Biochemist: The target is a nuclear transport factor 2 family protein from Bacteroidota: MKKFSFIISILFVSISSNAQSDASTIRDIETVCNYYLIGGTNGDSIMYSKAFAPDGQMRFVRNDTLFNVSLKDFMARMKNSGIKQNRTTKIENIQVFGTAATAKLTIEYPTFFYHDIMGLLKTKDGWKIVSKIFYREDKTK

The starting nanobody, numbered sequentially like the target: DVQLQASGGGSVQAGGSLRLSCVASQNILGFPEMGWYRQVPGSQRERVALIDNFLPDYAGSVEGRFTISRDNAKNSIYLQMNNLKPEDSAVYYCRADGDGIYWGQGTQVTVSS

Co-folded model of the target and the binder:
Amino acid sequence: MKKFSFIISILFVSISSNAQSDASTIRDIETVCNYYLIGGTNGDSIMYSKAFAPDGQMRFVRNDTLFNVSLKDFMARMKNSGIKQNRTTKIENIQVFGTAATAKLTIEYPTFFYHDIMGLLKTKDGWKIVSKIFYREDKTK
Amino acid sequence: DVQLQASGGGSVQAGGSLRLSCVASQNILGFPEMGWYRQVPGSQRERVALIDNFLPDYAGSVEGRFTISRDNAKNSIYLQMNNLKPEDSAVYYCRADGDGIYWGQGTQVTVSS
């Protein structure tokens, strides 16, 4: 039954060139986001590093000041601890325009959330996060 | 269960420096966030500095003067306080966020003019 796909693959070549590319692209971007999310949850710095282009940038605002940290330096803060974090994660939305994409990620801890907005580009090594902006939301007591 | 031991307070003249230490009874890599709060009598505890998986976050009144850091091997966080001012005088508390909120005992910082 699963191997009826050869005939479906011929029909699929007409339709799936578009649909397979879009669905495959979304799956690839989800895989990259999950390197960050699952790597972070499991204290796995090797997996975590697969998500990012090292020359990309993390940016955020604190006390009305805009900060800029390279993704290389951000990754270096993650230790390969193997300690599982008490958190849940979700990929909320992915938008794709050719070789550019955005992804909205939510990380929930018991006492706060991180809300990440990621910019991704398709590089010669696959999709990579090149921009991370975020907001930390306290859970009101 | 989780114990946080804060130390390093004391008295200094304005412009001086102090370094606070907070030692945890558990591996601090298991805390998504740790930090320092301070309290003057009659006020609520206020956030001074936080450290998480991203970057330190500082209250505006201490930014550029205070530096929070972690030493994972010693299960510790530190607060380096430079160019201290009389308004920095307070009891300083270490806090860790894990499966709940944990507080250390306070350490007194007194800055004289």

Structural biologist: All structures and outcomes here are computed, not measured in experiments.

Biochemist: What happens with P32Y in CDR1 and D57S in CDR2?

Structural biologist: Predicted binding is far weaker. The parent's Pro32 rests against target Tyr109 and Phe112, and its Asp57 forms a salt bridge with target Arg62. The mutant has no reliable pose, so added bulk and lost charge are both only suspects.

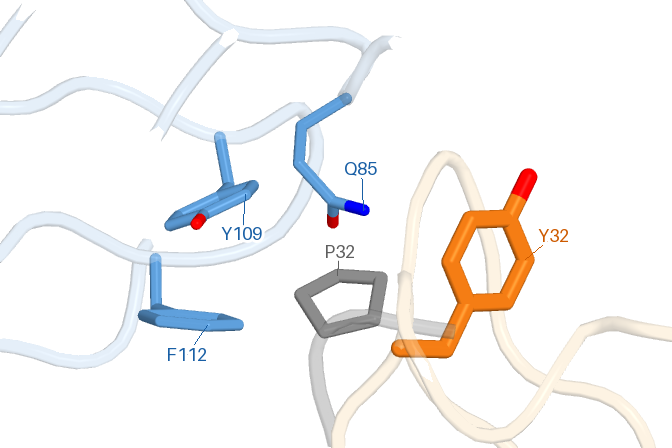
P32Y overlaid on the parent's pose near target Gln85, Tyr109 and Phe112, with the old side chain gray, the new orange and the target blue. Dashes in these pictures mark polar contacts in a single prediction; the text follows the consensus of the predictions, so the two can differ.

Biochemist: And L29D, in CDR1?

Structural biologist: It ranks lower. Leu29 lies against target Lys79, Ser81 and Ile83. Aspartate may sacrifice that packing in this parent, though its placement is uncertain.

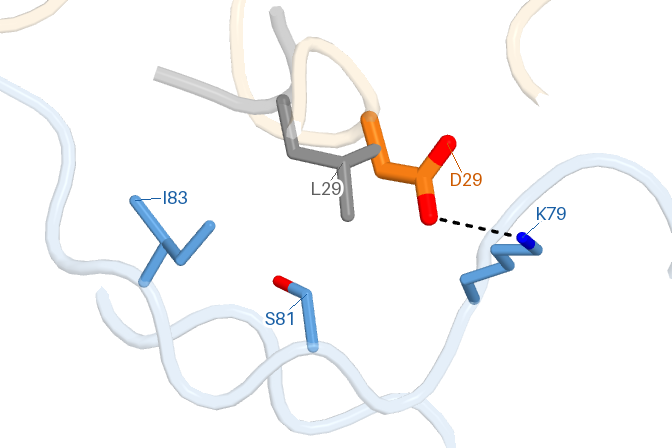
L29D beside target Lys79, Ser81 and Ile83.

Biochemist: What about reversing a charge with D57R?

Structural biologist: That is predicted to be deleterious. No dependable pose emerges, but a positive side chain facing target Arg62 could turn attraction into repulsion.

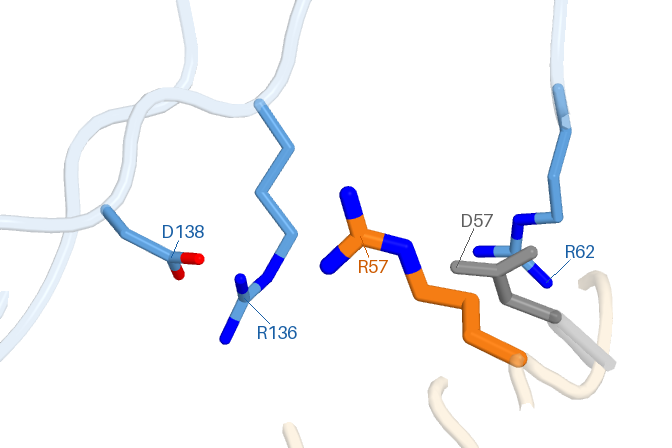
D57R with target Arg62, Arg136 and Asp138.

Biochemist: How does N53D in CDR2 fare?

Structural biologist: It is predicted to bind worse. Asn53 only grazes target Phe74 and Arg77, and the mutant's pose is unresolved, so the contacts offer no explanation.

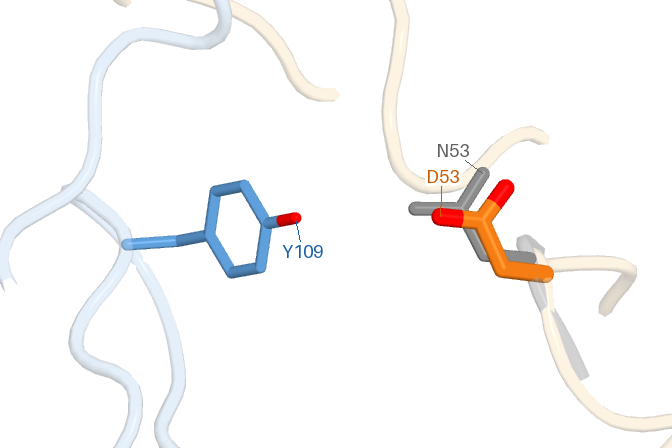
N53D with target Tyr109.

Biochemist: And L29I?

Structural biologist: It ranks far lower, with no trustworthy pose. Isoleucine is just as hydrophobic, but branching next to the backbone might disturb the loop and its hydrogen bond to target Gln85.

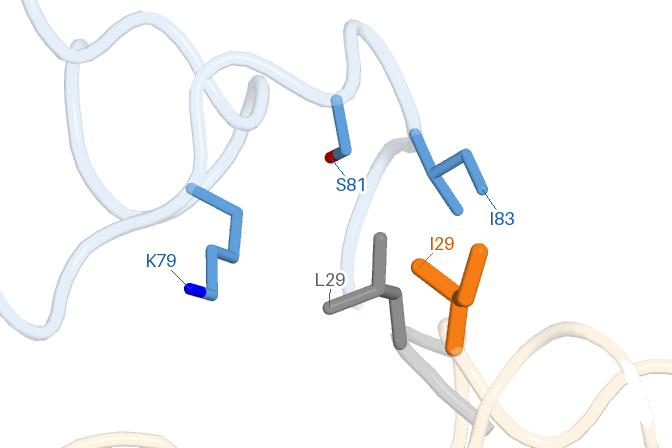
L29I near target Lys79, Ser81 and Ile83.

Biochemist: What do F54Y and L55K do together in CDR2?

Structural biologist: The mutant is predicted to bind much worse. Phe54 nestles among target residues including Met58, Phe74 and Phe134, while Leu55 meets target Phe60, Val69 and Arg77. A hydroxyl and a charge plausibly suit this largely hydrophobic patch poorly, but the pose is uncertain and neither change is isolated.

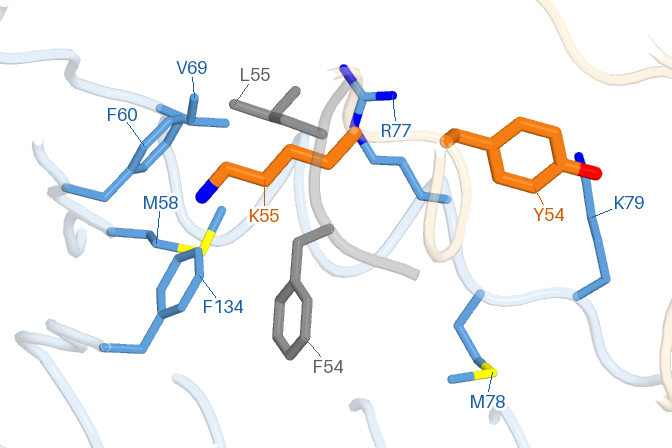
F54Y and L55K overlaid on the parent's pose, with target Met58, Phe60, Val69, Arg77 and Phe134.

Biochemist: And L29F with D57S?

Structural biologist: Predicted binding is weaker, without a convincing pose. Phenylalanine may not fit leucine's place by target Ile83, and serine cannot form the salt bridge to target Arg62. Either could matter.

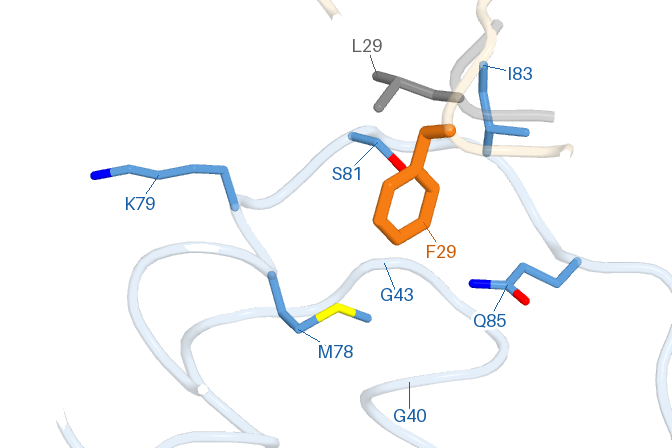
L29F with target residues including Lys79, Ser81, Ile83 and Gln85.

Biochemist: What about G30R in CDR1 with D57E?

Structural biologist: The pair is predicted to be beneficial and becomes the parent. Arg30, like the glycine, only brushes target Ile83 and Gln85. Glu57 still leans on target Arg62 but loses the salt bridge, while the nanobody's framework Arg47 gains one with target Asp138. That may help, but neither change can take the credit alone.

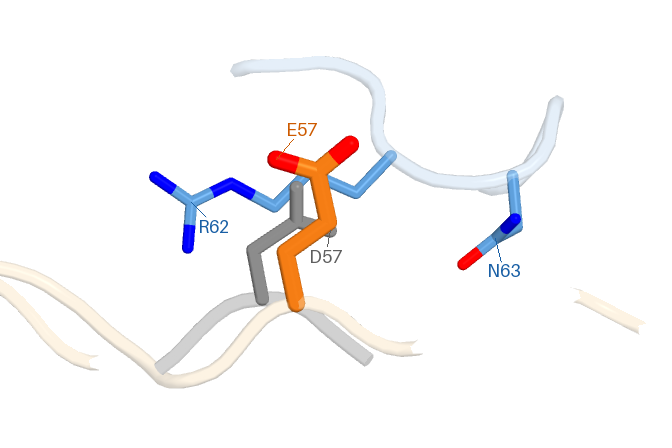
D57E beside target Arg62 and Asn63.

Biochemist: From there, R30P?

Structural biologist: It ranks lower. Proline sits more closely against target Ile83 than arginine does, but the nanobody's Asn27 loses its contact there. The rigid ring may reshape CDR1 unfavorably.

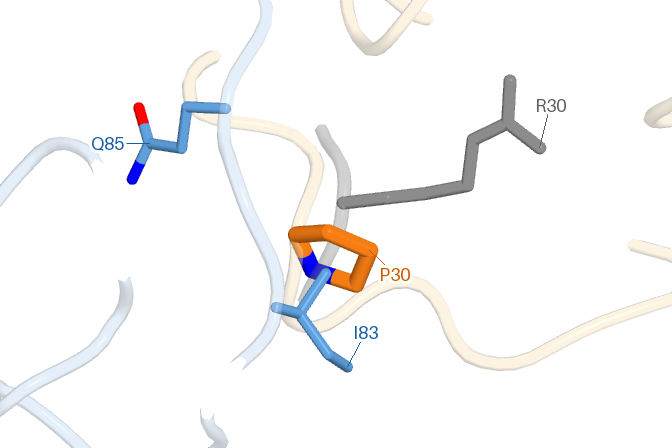
R30P near target Ile83 and Gln85.

Biochemist: And L50E, in CDR2?

Structural biologist: Predicted binding weakens. Leu50 rests against target Arg136, whereas glutamate finds no lasting partner despite its complementary charge. The nanobody's Asp97 pairs with Arg136 instead, but its Arg47 loses target Asp138 and its Glu33 loses target Phe112. Leucine's packing may support this area.

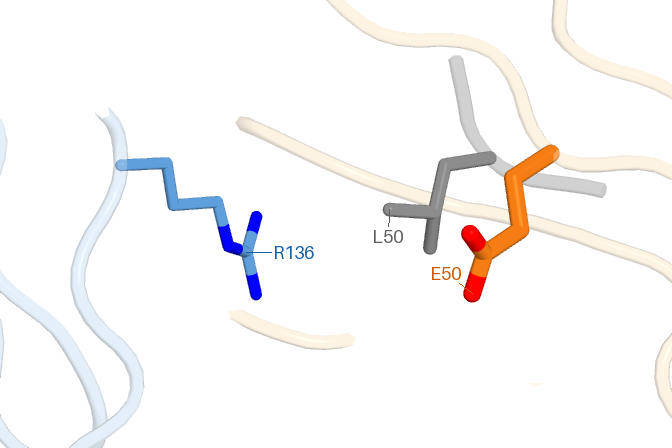
L50E with target Arg136.

Biochemist: What about N53D with D97M in CDR3?

Structural biologist: This mutant is predicted to bind worse. Methionine spreads across target Tyr109 to Phe112 but gives up aspartate's hydrogen bond to target Thr111. Binder position 53 remains peripheral, yet N53D alone also ranks lower in the starting design, so methionine may not be responsible.

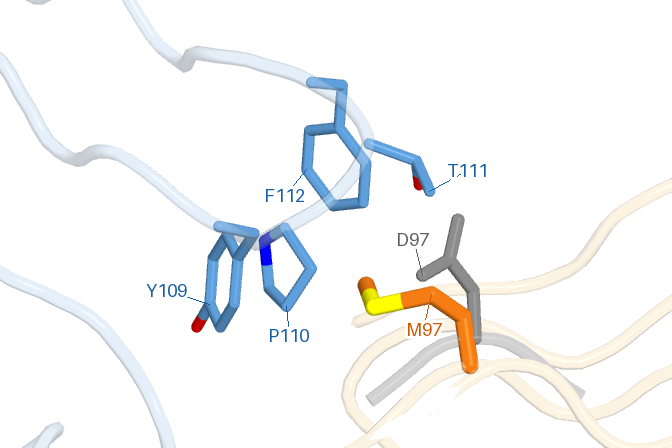
D97M against target Tyr109, Pro110, Thr111 and Phe112.

Biochemist: And D97E alone?

Structural biologist: Predicted binding is stronger, making this the parent. Glutamate keeps aspartate's packing on target Thr111 and Phe112 and its hydrogen bond to Thr111, and adds another to that residue's backbone. The extra reach probably helps. CDR1 contacts also shift: Arg30 settles onto target Ile83, and Leu29 loses its backbone bond to target Gln85.

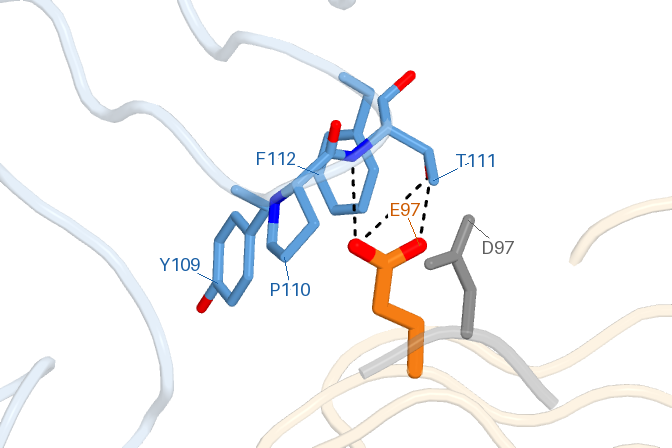
D97E against target Tyr109, Pro110, Thr111 and Phe112.

Biochemist: How do L50A and F54P fare?

Structural biologist: They rank far lower. Alanine loses leucine's contact with target Arg136, and proline loses phenylalanine's with target Phe74, Tyr114 and Lys132. Salt bridges to target Asp138 and Arg62 also vanish. Both smaller side chains probably leave gaps, though their effects cannot be separated.

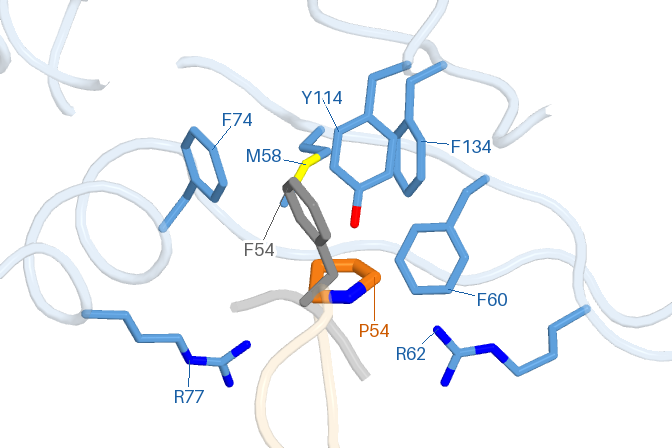
F54P with target residues including Met58, Phe60, Phe74, Tyr114 and Phe134.

Biochemist: And R30G with F54L?

Structural biologist: Predicted binding is much weaker. Glycine gives up arginine's packing on target Ile83. Leucine retains target Met58, Phe74 and Phe134 but misses Phe60, Tyr114 and Lys132. Hydrophobicity alone may not replace the ring, although the glycine could contribute too.

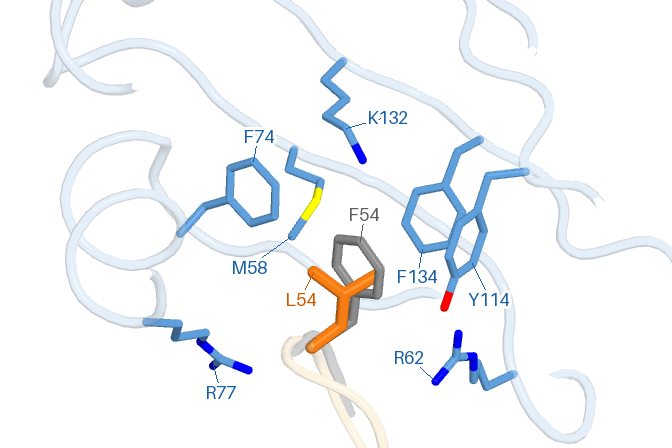
F54L with target residues including Met58, Phe74, Tyr114, Lys132 and Phe134.

Biochemist: What does L29D do in the current parent?

Structural biologist: Here it is predicted to bind better, and it is carried forward. Leu29 now touches only target Lys79, and aspartate keeps that contact. With less packing to lose than in the starting design, a negative charge near lysine may pay off, although no salt bridge appears. A change's effect can depend on its background.

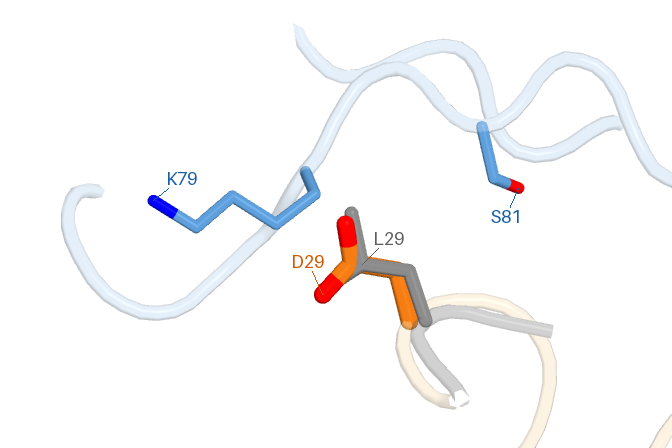
L29D beside target Lys79 and Ser81.

Biochemist: And R30D next to it?

Structural biologist: That is predicted to be strongly deleterious. Aspartate keeps arginine's packing on target Ile83 and backbone bond to target Gln85, and even adds a hydrogen bond to target Ser81. The contacts don't explain the drop, but repulsion from the nanobody's own Asp29 might.

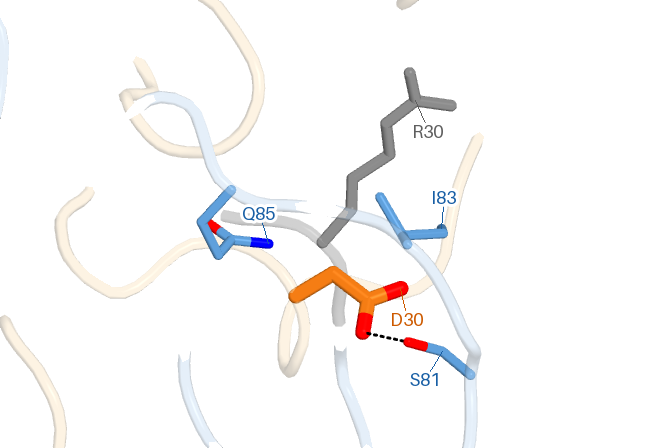
R30D with target Ser81, Ile83 and Gln85.

Biochemist: What about R30H with G98Q in CDR3?

Structural biologist: The mutant ranks lower. Histidine preserves arginine's contacts, but glutamine loses Gly98's backbone hydrogen bond with target Asn86. The nanobody's Asp99 bonds to Asn86 instead and leaves target Ile83. Glycine's flexibility may matter, though histidine could share the blame.

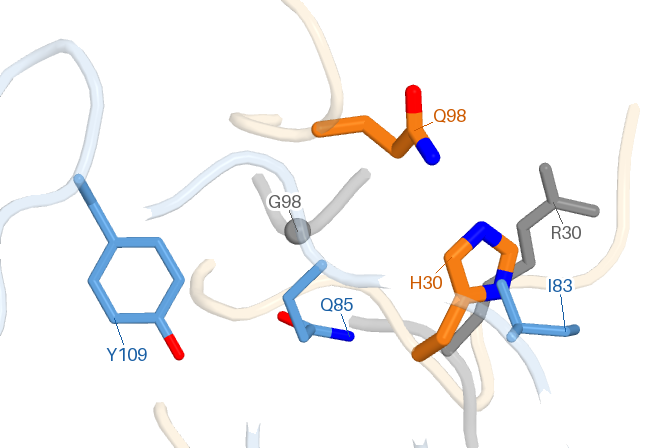
R30H and G98Q with target Ile83, Gln85 and Tyr109.

Biochemist: And R30I?

Structural biologist: It is predicted to bind worse, despite the same contacts with target Ile83 and Gln85. Arginine's charge or long, flexible chain may supply something isoleucine lacks.

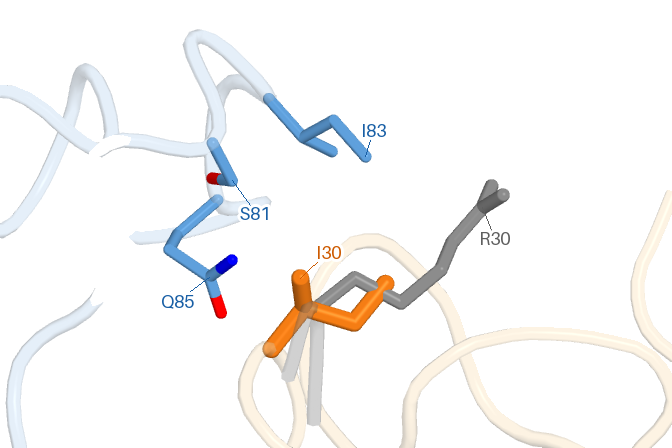
R30I with target Ser81, Ile83 and Gln85.

Biochemist: Which design is best overall?

Structural biologist: The one combining L29D, G30R, D57E and D97E. It is predicted to bind far better than the start, with a confidently modelled interface.

Its sequence is: DVQLQASGGGSVQAGGSLRLSCVASQNIDRFPEMGWYRQVPGSQRERVALIDNFLPEYAGSVEGRFTISRDNAKNSIYLQMNNLKPEDSAVYYCRAEGDGIYWGQGTQVTVSS

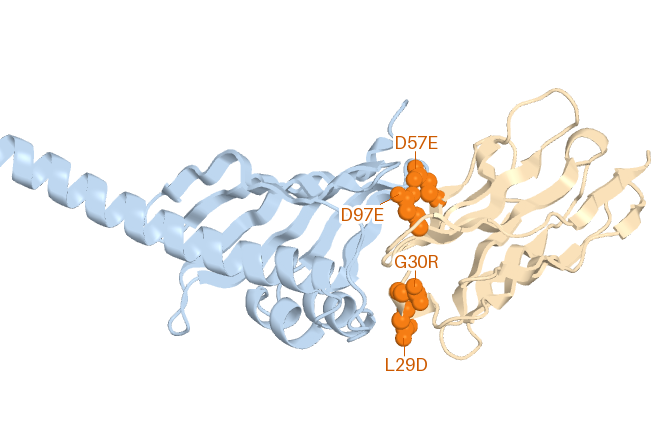
The final complex, with the target pale blue, the nanobody pale orange and the changed side chains as orange spheres.

Biochemist: So what does this target want from a binder?

Structural biologist: The predictions favor a hydrophobic CDR2 core, with Phe54 on target Met58 and Phe74, and Leu55 on target Phe60 and Phe67. Around it they favor acidic side chains facing target arginines, Asp52 and Glu57 at Arg62 and Glu33 at Arg136. The nanobody's Leu50 also packs on Arg136, and its Arg47 pairs with target Asp138.

In CDR3, they favor glutamate at 97 to hydrogen-bond with target Thr111, and probably glycine at 98 against target Asn86. In CDR1, they favor arginine at 30 on target Ile83 and probably proline at 32 on target Tyr109. Aspartate at 29, by target Lys79, is favored only with the other changes in place.

They argue against a positive charge at binder position 57, acids at 30, 50 or 53, and isoleucine at 29. Shrinking Phe54 or making the core more polar also looks unfavorable, though that evidence comes only from paired changes.